# Designing a minibinder for a DUF2977 domain protein

The target, from a DUF2977 domain-containing protein of Leuconostoc mesenteroides: MKIQINDKDEVVSFLKFGDRSEQNLITISDDIVPEDFIYNFESCKYLYKDGQLILNENFQTQPSPIQKSTEEIISNLAQQLATSQILQAKTNAQLIQQNAMLVKQVADLQSEKETTNG

The starting binder, 67 residues long: GPEELLVALPSERGTAVELWRRETPDGEPEYALQWRGRPPTIEELAAAAARATPEDFDRFIELLLAQ

Folding the sequences together gives this model.
Amino acid sequence: MKIQINDKDEVVSFLKFGDRSEQNLITISDDIVPEDFIYNFESCKYLYKDGQLILNENFQTQPSPIQKSTEEIISNLAQQLATSQILQAKTNAQLIQQNAMLVKQVADLQSEKETTNG
Amino acid sequence: GPEELLVALPSERGTAVELWRRETPDGEPEYALQWRGRPPTIEELAAAAARATPEDFDRFIELLLAQ
């Protein structure tokens, strides 16, 4: 995992995969990453100090109308629903593209017949 | 080489999760998934699905779900 820190050692972003040309990217071992880091992440919520990710004492969490356990349930359901909806949207988009390609093939074949493929 | 933003999840404060691509010297693409905010909502994922190419969206979802 790579993290991006600012001048206050606050983690402003992270790369779950790959690499970027941005400044202040630091490679860290996955072993030091808290288990729920990705699900709990907000920009500047964590500090990188002494090889560890720790909560920023100066970070003010915005008030949430939904408590932590309820937010976890909603987030998990939202990911499950998004996965299902994304799979459905992906399938629909692929079918639309396949249909468009078939319509074009039929139109091309019809044009060739009209010119008497001679 | 130059870096290209392929997928960006919209949010009120900019983009929360981004899929980037760059070309390597060998011509093979390298991908990066960068988080700048909270986990995406269903509405944000649906908007990304409508705007991205199928190939880019499939890559984005594959990497996002591999967490």

The site combines a target strand around Ser13 to Phe17, the polar loop after it that carries Asp19, Arg20 and Ser21, and helical surfaces near Ile38 and Leu81. The binder lays its third strand against the target strand and brings its own helices toward the Leu81 region.

Every structure and every effect on binding here is computed rather than measured. Each round makes swaps in the parent, the best design so far, and compares the result with it.

## Round 1: L33I and P54Q

Do L33I and P54Q strengthen the binder's hold on the target? No, predicted binding gets weaker.

Leu33, in the binder's third strand, makes backbone hydrogen bonds with target Lys16 and Phe17. Ile33 still rests against Phe17, but the pose shifts, those bonds disappear, and binder Ala66 loses the same two partners. Position 54, in the binder's second helix, has no lasting contact before or after. Lost strand pairing is a plausible cause, though neither swap is isolated. The parent stays.

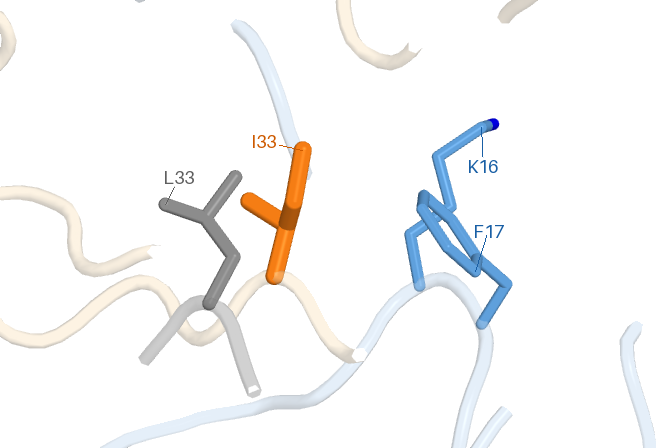
L33I beside target Lys16 and Phe17, with the old side chain gray, the new one orange and target residues blue. Dashes in these pictures mark polar contacts in a single prediction; a bond that most other predictions lack is treated as absent in the text.

## Round 2: E3A and A32S

Do E3A and A32S reduce affinity for the target? Yes, predicted affinity falls sharply.

Binder loop residue Glu3 forms a salt bridge with target Arg20 and hydrogen bonds with Ser21, which an alanine side chain cannot do. Binder Ala32 sits against target Gly18 and Arg20, and serine adds a hydroxyl there. The variant has no reliable pose, and this round cannot divide the blame. Both swaps are dropped.

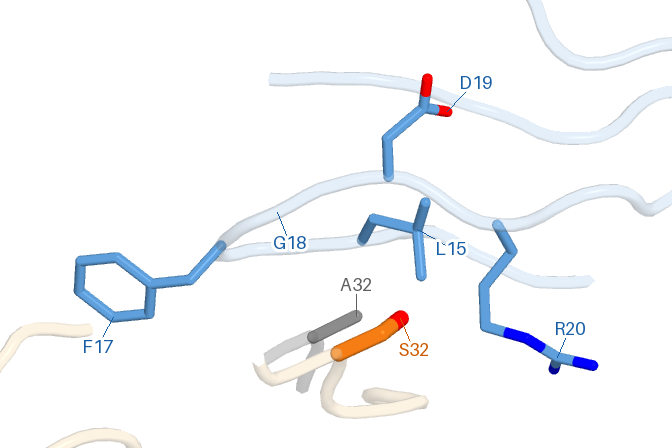
A32S laid onto the parent's pose, near target Leu15, Phe17, Gly18, Asp19 and Arg20.

## Round 3: R22D and I42Y

Does the R22D, I42Y variant weaken or strengthen the association? It is predicted to weaken it.

Arg22, in the binder's second strand, forms a salt bridge with target Asp19. Aspartate reverses the charge and bonds to target Ser21 instead. In the binder's first helix, Ile42 touches target Leu81, whereas the larger Tyr42 finds no steady partner. The pose moves, and binder Leu33 loses its strand pairing. Either swap could be responsible, and neither is kept.

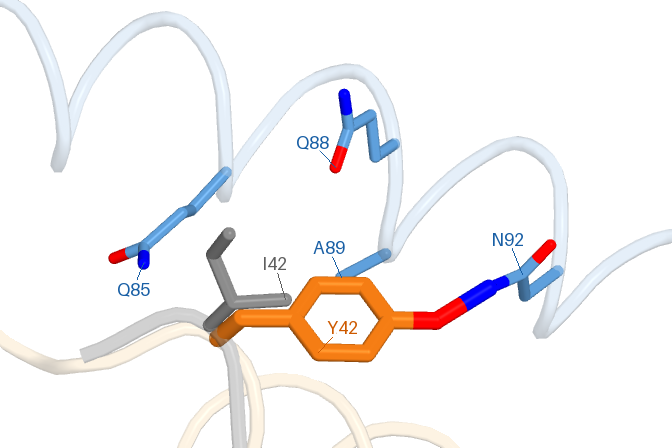
I42Y with the old binder laid onto the new pose, near target Gln85, Gln88, Ala89 and Asn92.

## Round 4: E3M and L33E

Where does the E3M, L33E variant land relative to the parent? Below it in predicted binding.

Binder Met3 still lies against target Arg20 but has no charge for a salt bridge. Binder Glu33 preserves the backbone pairing and touches target Lys16 and Phe17. In the shifted pose, binder Thr15 reaches target Phe41, while binder Gln34 and Arg36 lose their bonds to target Glu22. The new contacts apparently fail to offset the lost ones, and the parent stands.

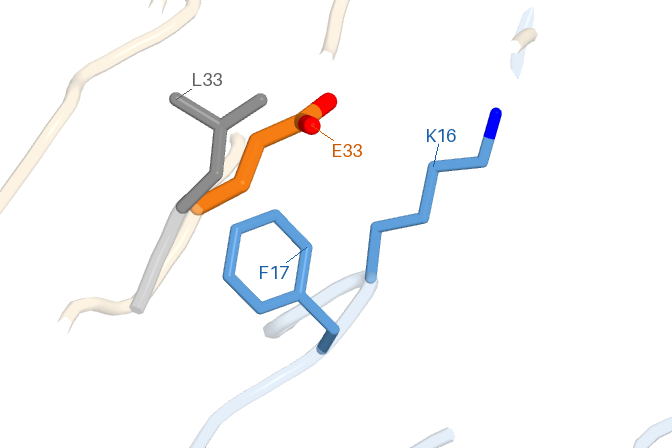
L33E with the old binder laid onto the new pose, beside target Lys16 and Phe17.

## Round 5: F57I and D58E

Does the F57I, D58E variant bind less well than the parent? Yes, far less well in the prediction.

Both positions lie in the binder's second helix, where Phe57 meets target Ile86 and Asp58 grazes target Lys90. The swaps preserve hydrophobicity and charge, respectively, yet no dependable pose emerges. The old contacts do not explain so large a drop. The pair is discarded.

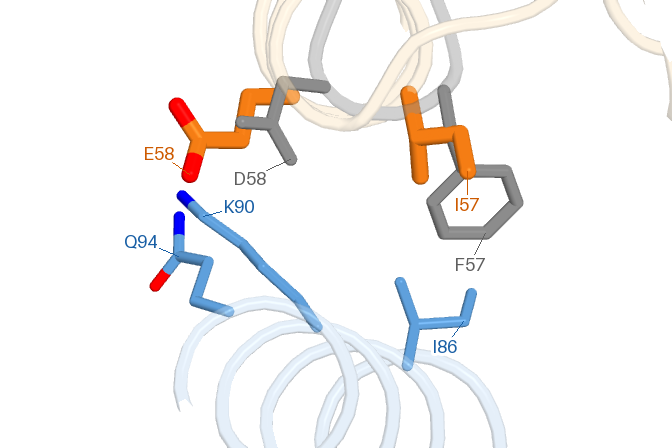
F57I and D58E laid onto the parent's pose, near target Ile86, Lys90 and Gln94.

## Round 6: P54I

Does P54I strengthen the binder's hold? No, predicted binding stays roughly where it was.

Neither proline nor isoleucine at this binder helix position holds a target contact. As the pose shifts, binder Ile42 gains target Ile73 and binder Ala66 slips off target Phe17, perhaps an even trade. The parent is unchanged.

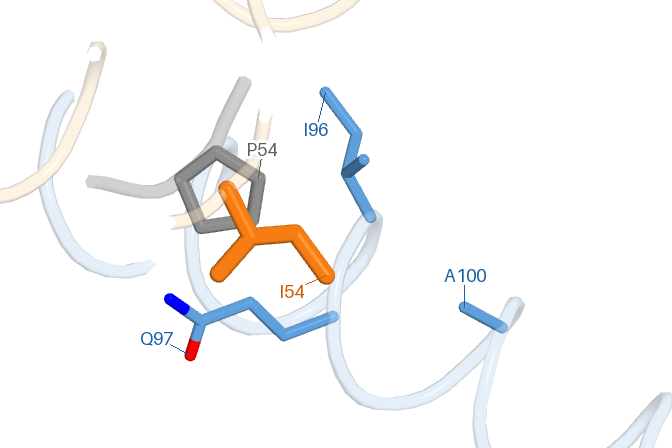
P54I near target Ile96, Gln97 and Ala100.

## Round 7: E3M

Does E3M alone reduce affinity? Yes, it greatly reduces the predicted affinity.

Methionine offers length without the carboxylate that ties binder Glu3 to target Arg20 and Ser21, and no trustworthy pose results. That polar anchor seems to matter. The contacts leave unclear why the same swap costs less alongside L33E in round 4. E3M is set aside.

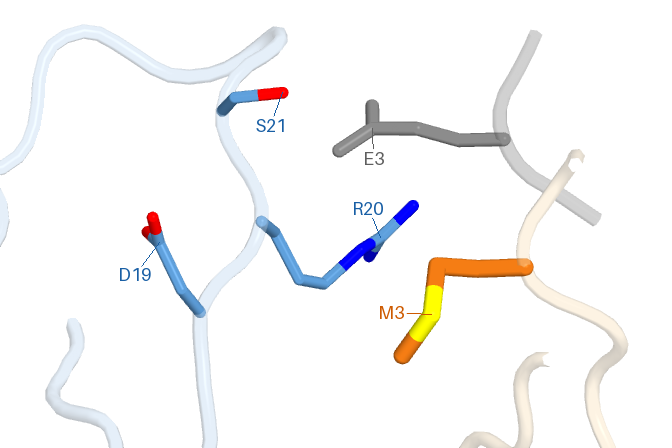
E3M beside target Asp19, Arg20 and Ser21.

## Round 8: E3A

Does E3A alone weaken or strengthen the association? It weakens the modelled association severely.

Again the binder has no settled pose. With both a short and a long nonpolar replacement faring poorly, the likely need opposite target Arg20 and Ser21 is glutamate's charge and hydrogen bonding. E3A also suffices to account for round 2, leaving the effect of A32S unknown. Glu3 stays.

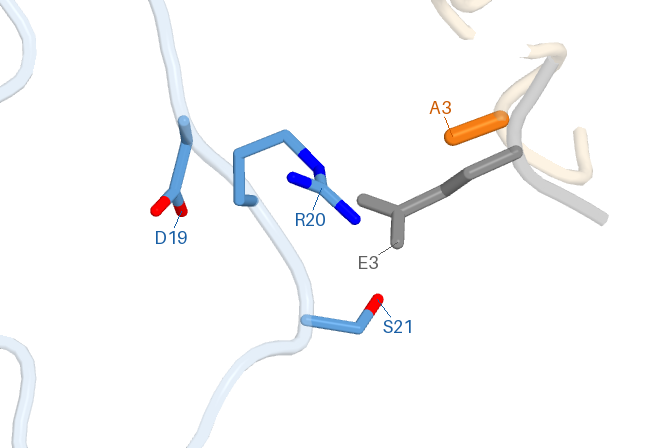
E3A laid onto the parent's pose, beside target Asp19, Arg20 and Ser21.

## Round 9: Q34D and P54A

Where does the Q34D, P54A variant land relative to the parent? Far below it in computed binding.

Gln34, in the binder's third strand, hydrogen bonds with target Ser13, Arg20 and Glu22 and leans on Leu15. Aspartate is shorter, cannot donate a side-chain hydrogen bond and could repel Glu22. Since binder Pro54 has no steady contact to lose, Q34D is the likelier cause, but it is not isolated and there is no reliable pose to inspect. Neither swap is retained.

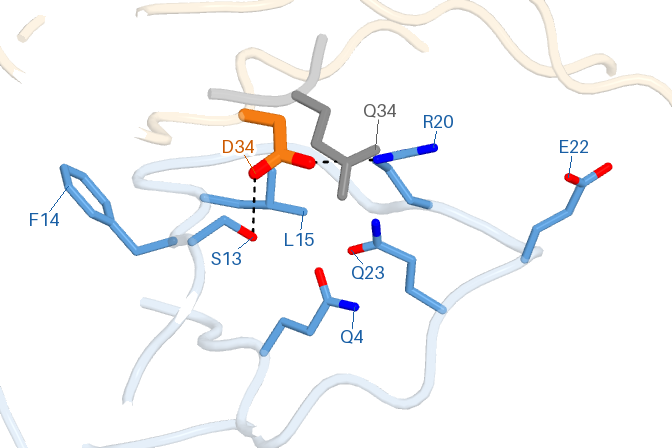
Q34D among target Gln4, Ser13, Phe14, Leu15, Arg20, Glu22 and Gln23.

## Round 10: F57I

Does the F57I variant bind less well than the parent? No, it is predicted to bind better.

Binder Ile57 gives up phenylalanine's contact with target Ile86 and makes no steady replacement. The pose shifts, however, bringing binder Arg13 onto target Glu42, though also near the like-charged Lys45, and binder Thr15 onto target Phe41. Binder Pro39 and Ala66 lose their packing on target Tyr39 and Phe17, respectively.

The benefit seems indirect, with the smaller side chain perhaps letting the binder settle differently. Round 5's drop now points to D58E, at least in combination with Ile57. The F57I variant becomes the parent.

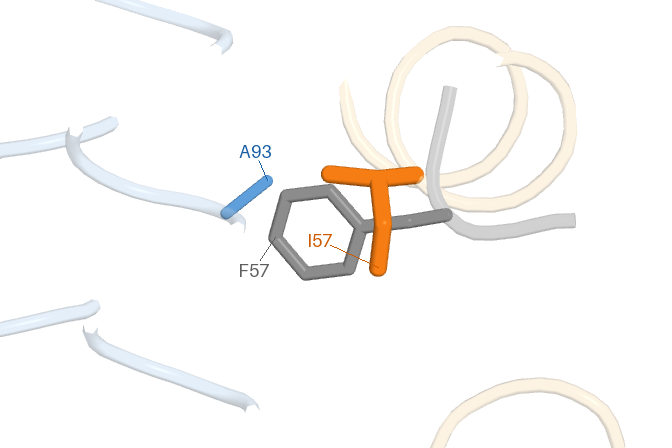
F57I with the old binder laid onto the new pose, near target Ala93.

## Round 11: L63W

Does L63W strengthen the binder's hold? No, predicted binding gets much weaker.

Leu63, in the binder's second helix, nestles against target Phe17. Tryptophan is also hydrophobic, but its rigid double ring may be too large for the space, and no convincing pose is found. The parent keeps Leu63.

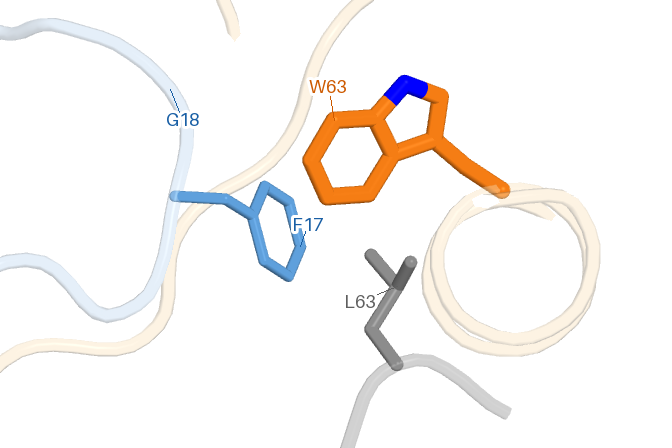
L63W laid onto the parent's pose, beside target Phe17 and Gly18.

## Round 12: R13L and Y31Q

Do R13L and Y31Q reduce affinity? Yes, predicted affinity drops steeply.

Binder loop residue Arg13 touches target Asn40 and forms a salt bridge with Glu42. Leucine would relieve any repulsion from target Lys45 but forfeit that bridge. Tyr31, in the binder's third strand, only brushes target Phe17 and Gly18, though it might support the binder's own fold. With two swaps and no reliable pose, the cause stays open. Both are dropped.

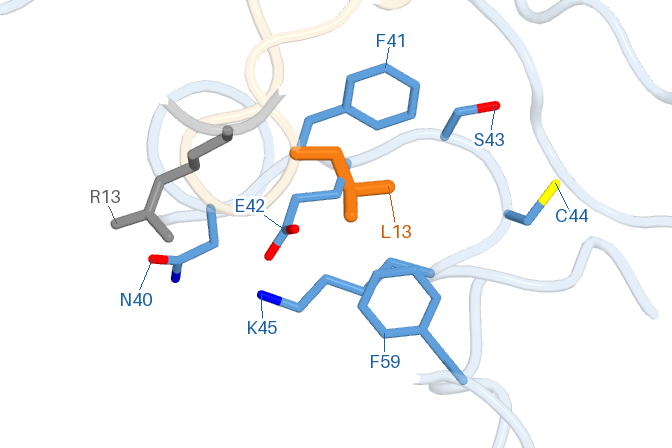
R13L laid onto the parent's pose, near target Asn40, Phe41, Glu42, Ser43, Cys44, Lys45 and Phe59.

## Round 13: Q34W

Does Q34W weaken or strengthen the association? The prediction is that it weakens it.

Binder Trp34 spreads over target Gln4, Ser13, Phe14, Leu15, Arg20, Glu22 and Leu25, and in the shifted pose binder Gly37 gains a backbone bond to Ser13. Glutamine's hydrogen bonds are gone, however. In this largely polar patch, broader packing apparently does not repay their loss. Gln34 remains.

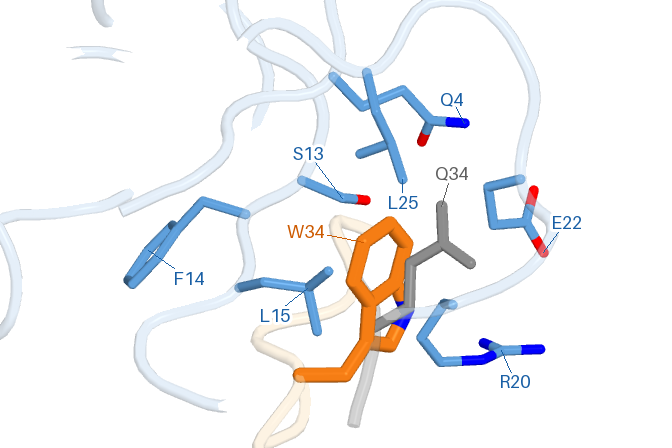
Q34W among target Gln4, Ser13, Phe14, Leu15, Arg20, Glu22 and Leu25.

## Round 14: G37F

Where does G37F land relative to the parent? About on par in predicted binding.

Binder loop residue Gly37 shares a backbone hydrogen bond with target Val12. With phenylalanine the pose shifts, leaving only glancing contact with target Val12 and Ser43. That bond appears dispensable here, and the ring brings no evident gain. The parent stays.

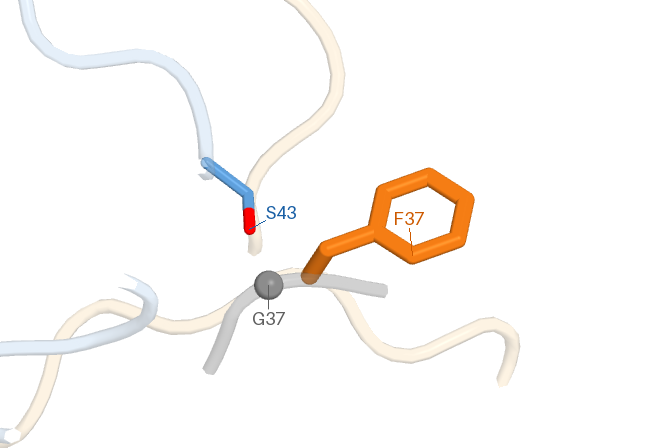
G37F with the old binder laid onto the new pose, near target Ser43.

## Round 15: Q34W and L65A

Does the Q34W, L65A variant bind less well than the parent? No, it is predicted to bind about as well.

Binder Trp34 covers the same patch as in round 13. In the binder's second helix, Leu65 touches target Ala78 and Leu81, which Ala65 no longer reaches. The pose shifts so that binder Leu9 and Phe60 meet target Leu77 and binder Ile57 meets Leu81, while binder Arg13 loses its salt bridge.

Compared with Q34W alone, L65A recovers the lost ground, possibly by making room for this new packing. A tie leaves the parent in place.

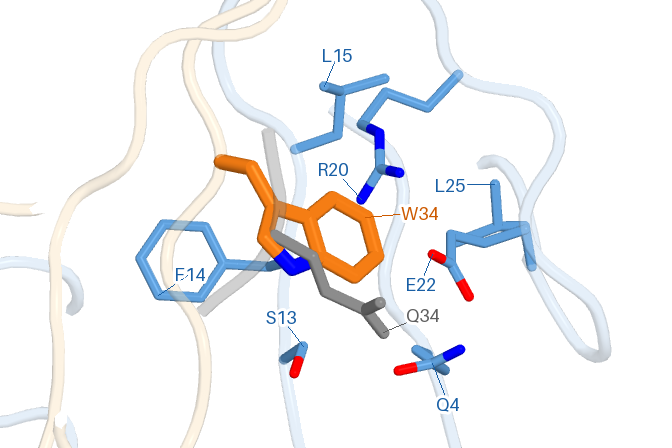
Q34W beside target Gln4, Ser13, Phe14, Leu15, Arg20, Glu22 and Leu25.

## Round 16: R36Q and P54I

Do R36Q and P54I strengthen the binder's hold? Yes, they strengthen predicted binding.

Arg36, in the binder's third strand, forms a salt bridge with target Glu22 but sits near the positive Arg20. Neutral glutamine gives up both attraction and repulsion, and touches the target only lightly. Binder Ile54 now rests on target Gln85. With the shift in pose, binder Leu9 and Ile57 reach target Leu77 and Leu81, respectively, and binder Arg22 bonds to target Ser21, while binder Gln34 lets go of Glu22.

Charge relief and helix packing may both contribute. P54I makes little difference in round 6, but that parent lacks Ile57, so neither swap can take sole credit. Both carry forward into the new parent.

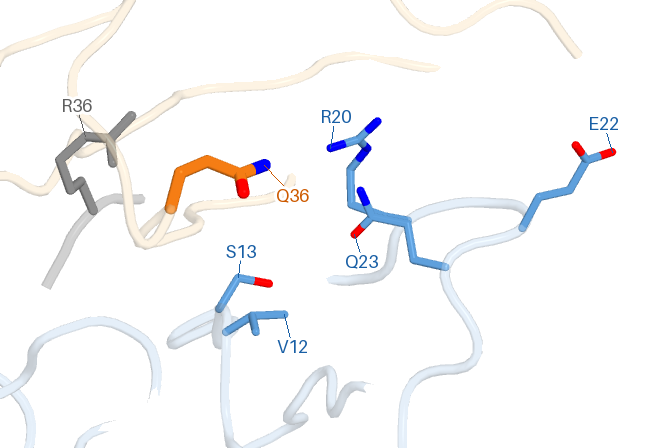
R36Q near target Val12, Ser13, Arg20, Glu22 and Gln23.

## Round 17: V7F and L9I

Do V7F and L9I reduce affinity? Yes, they reduce predicted affinity by a wide margin.

In the binder's first strand, Val7 skims target Gln80 and Leu9 fits against target Ile73 and Leu77. Neither Phe7 nor Ile9 keeps a steady contact. The pose shifts and binder Arg13 and Thr15 lose their hold around target Tyr39 to Glu42, despite some new packing elsewhere. Phenylalanine's bulk or isoleucine's branching near the backbone could be the cause. The parent stands.

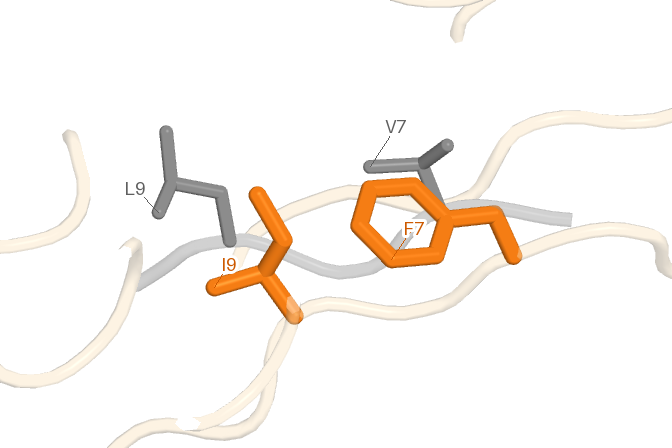
L9I and V7F with the old binder laid onto the new pose, with no target residue close enough to draw.

## What this target wants from a binder

The best design overall carries R36Q, P54I and F57I: GPEELLVALPSERGTAVELWRRETPDGEPEYALQWQGRPPTIEELAAAAARATIEDIDRFIELLLAQ

Its modelled interface is confident, and it is predicted to bind far better than the starting binder.

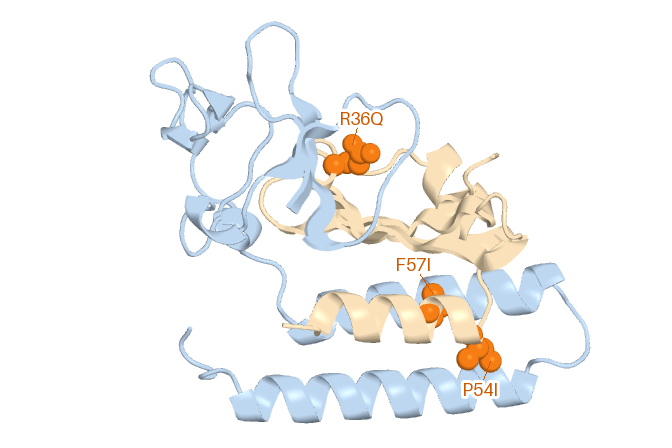
The whole final complex, with the target pale blue, the binder pale orange and side chains that differ from the start as orange spheres.

The predictions favor a binder strand paired with the target's: Leu33 bonds through its backbone to target Lys16 and Phe17, and Trp35 to Phe14, while the tryptophan ring lies against target Ile38 and Phe41. Between them, binder position 34 does best as glutamine, which hydrogen bonds with target Ser13, Arg20 and Gln23.

At the target's polar loop, the clearest preference is for binder Glu3 opposite Arg20 and Ser21. The best design also pairs binder Arg22 with target Asp19 and has neutral Gln36 near target Arg20. Binder Arg13 and Thr15 hold the stretch around target Phe41.

Elsewhere, the predictions favor medium-sized aliphatic side chains: binder Leu9 against target Ile73 and Leu77, Ile54 against Gln85, Ile57 against Leu81, and Leu63 against Phe17. They argue against nonpolar residues at binder position 3, tryptophan at 63, and glutamate at 58 beside Ile57. Added bulk brings no predicted gain at 34 or 37, and even conservative swaps need checking for how they move the whole binder.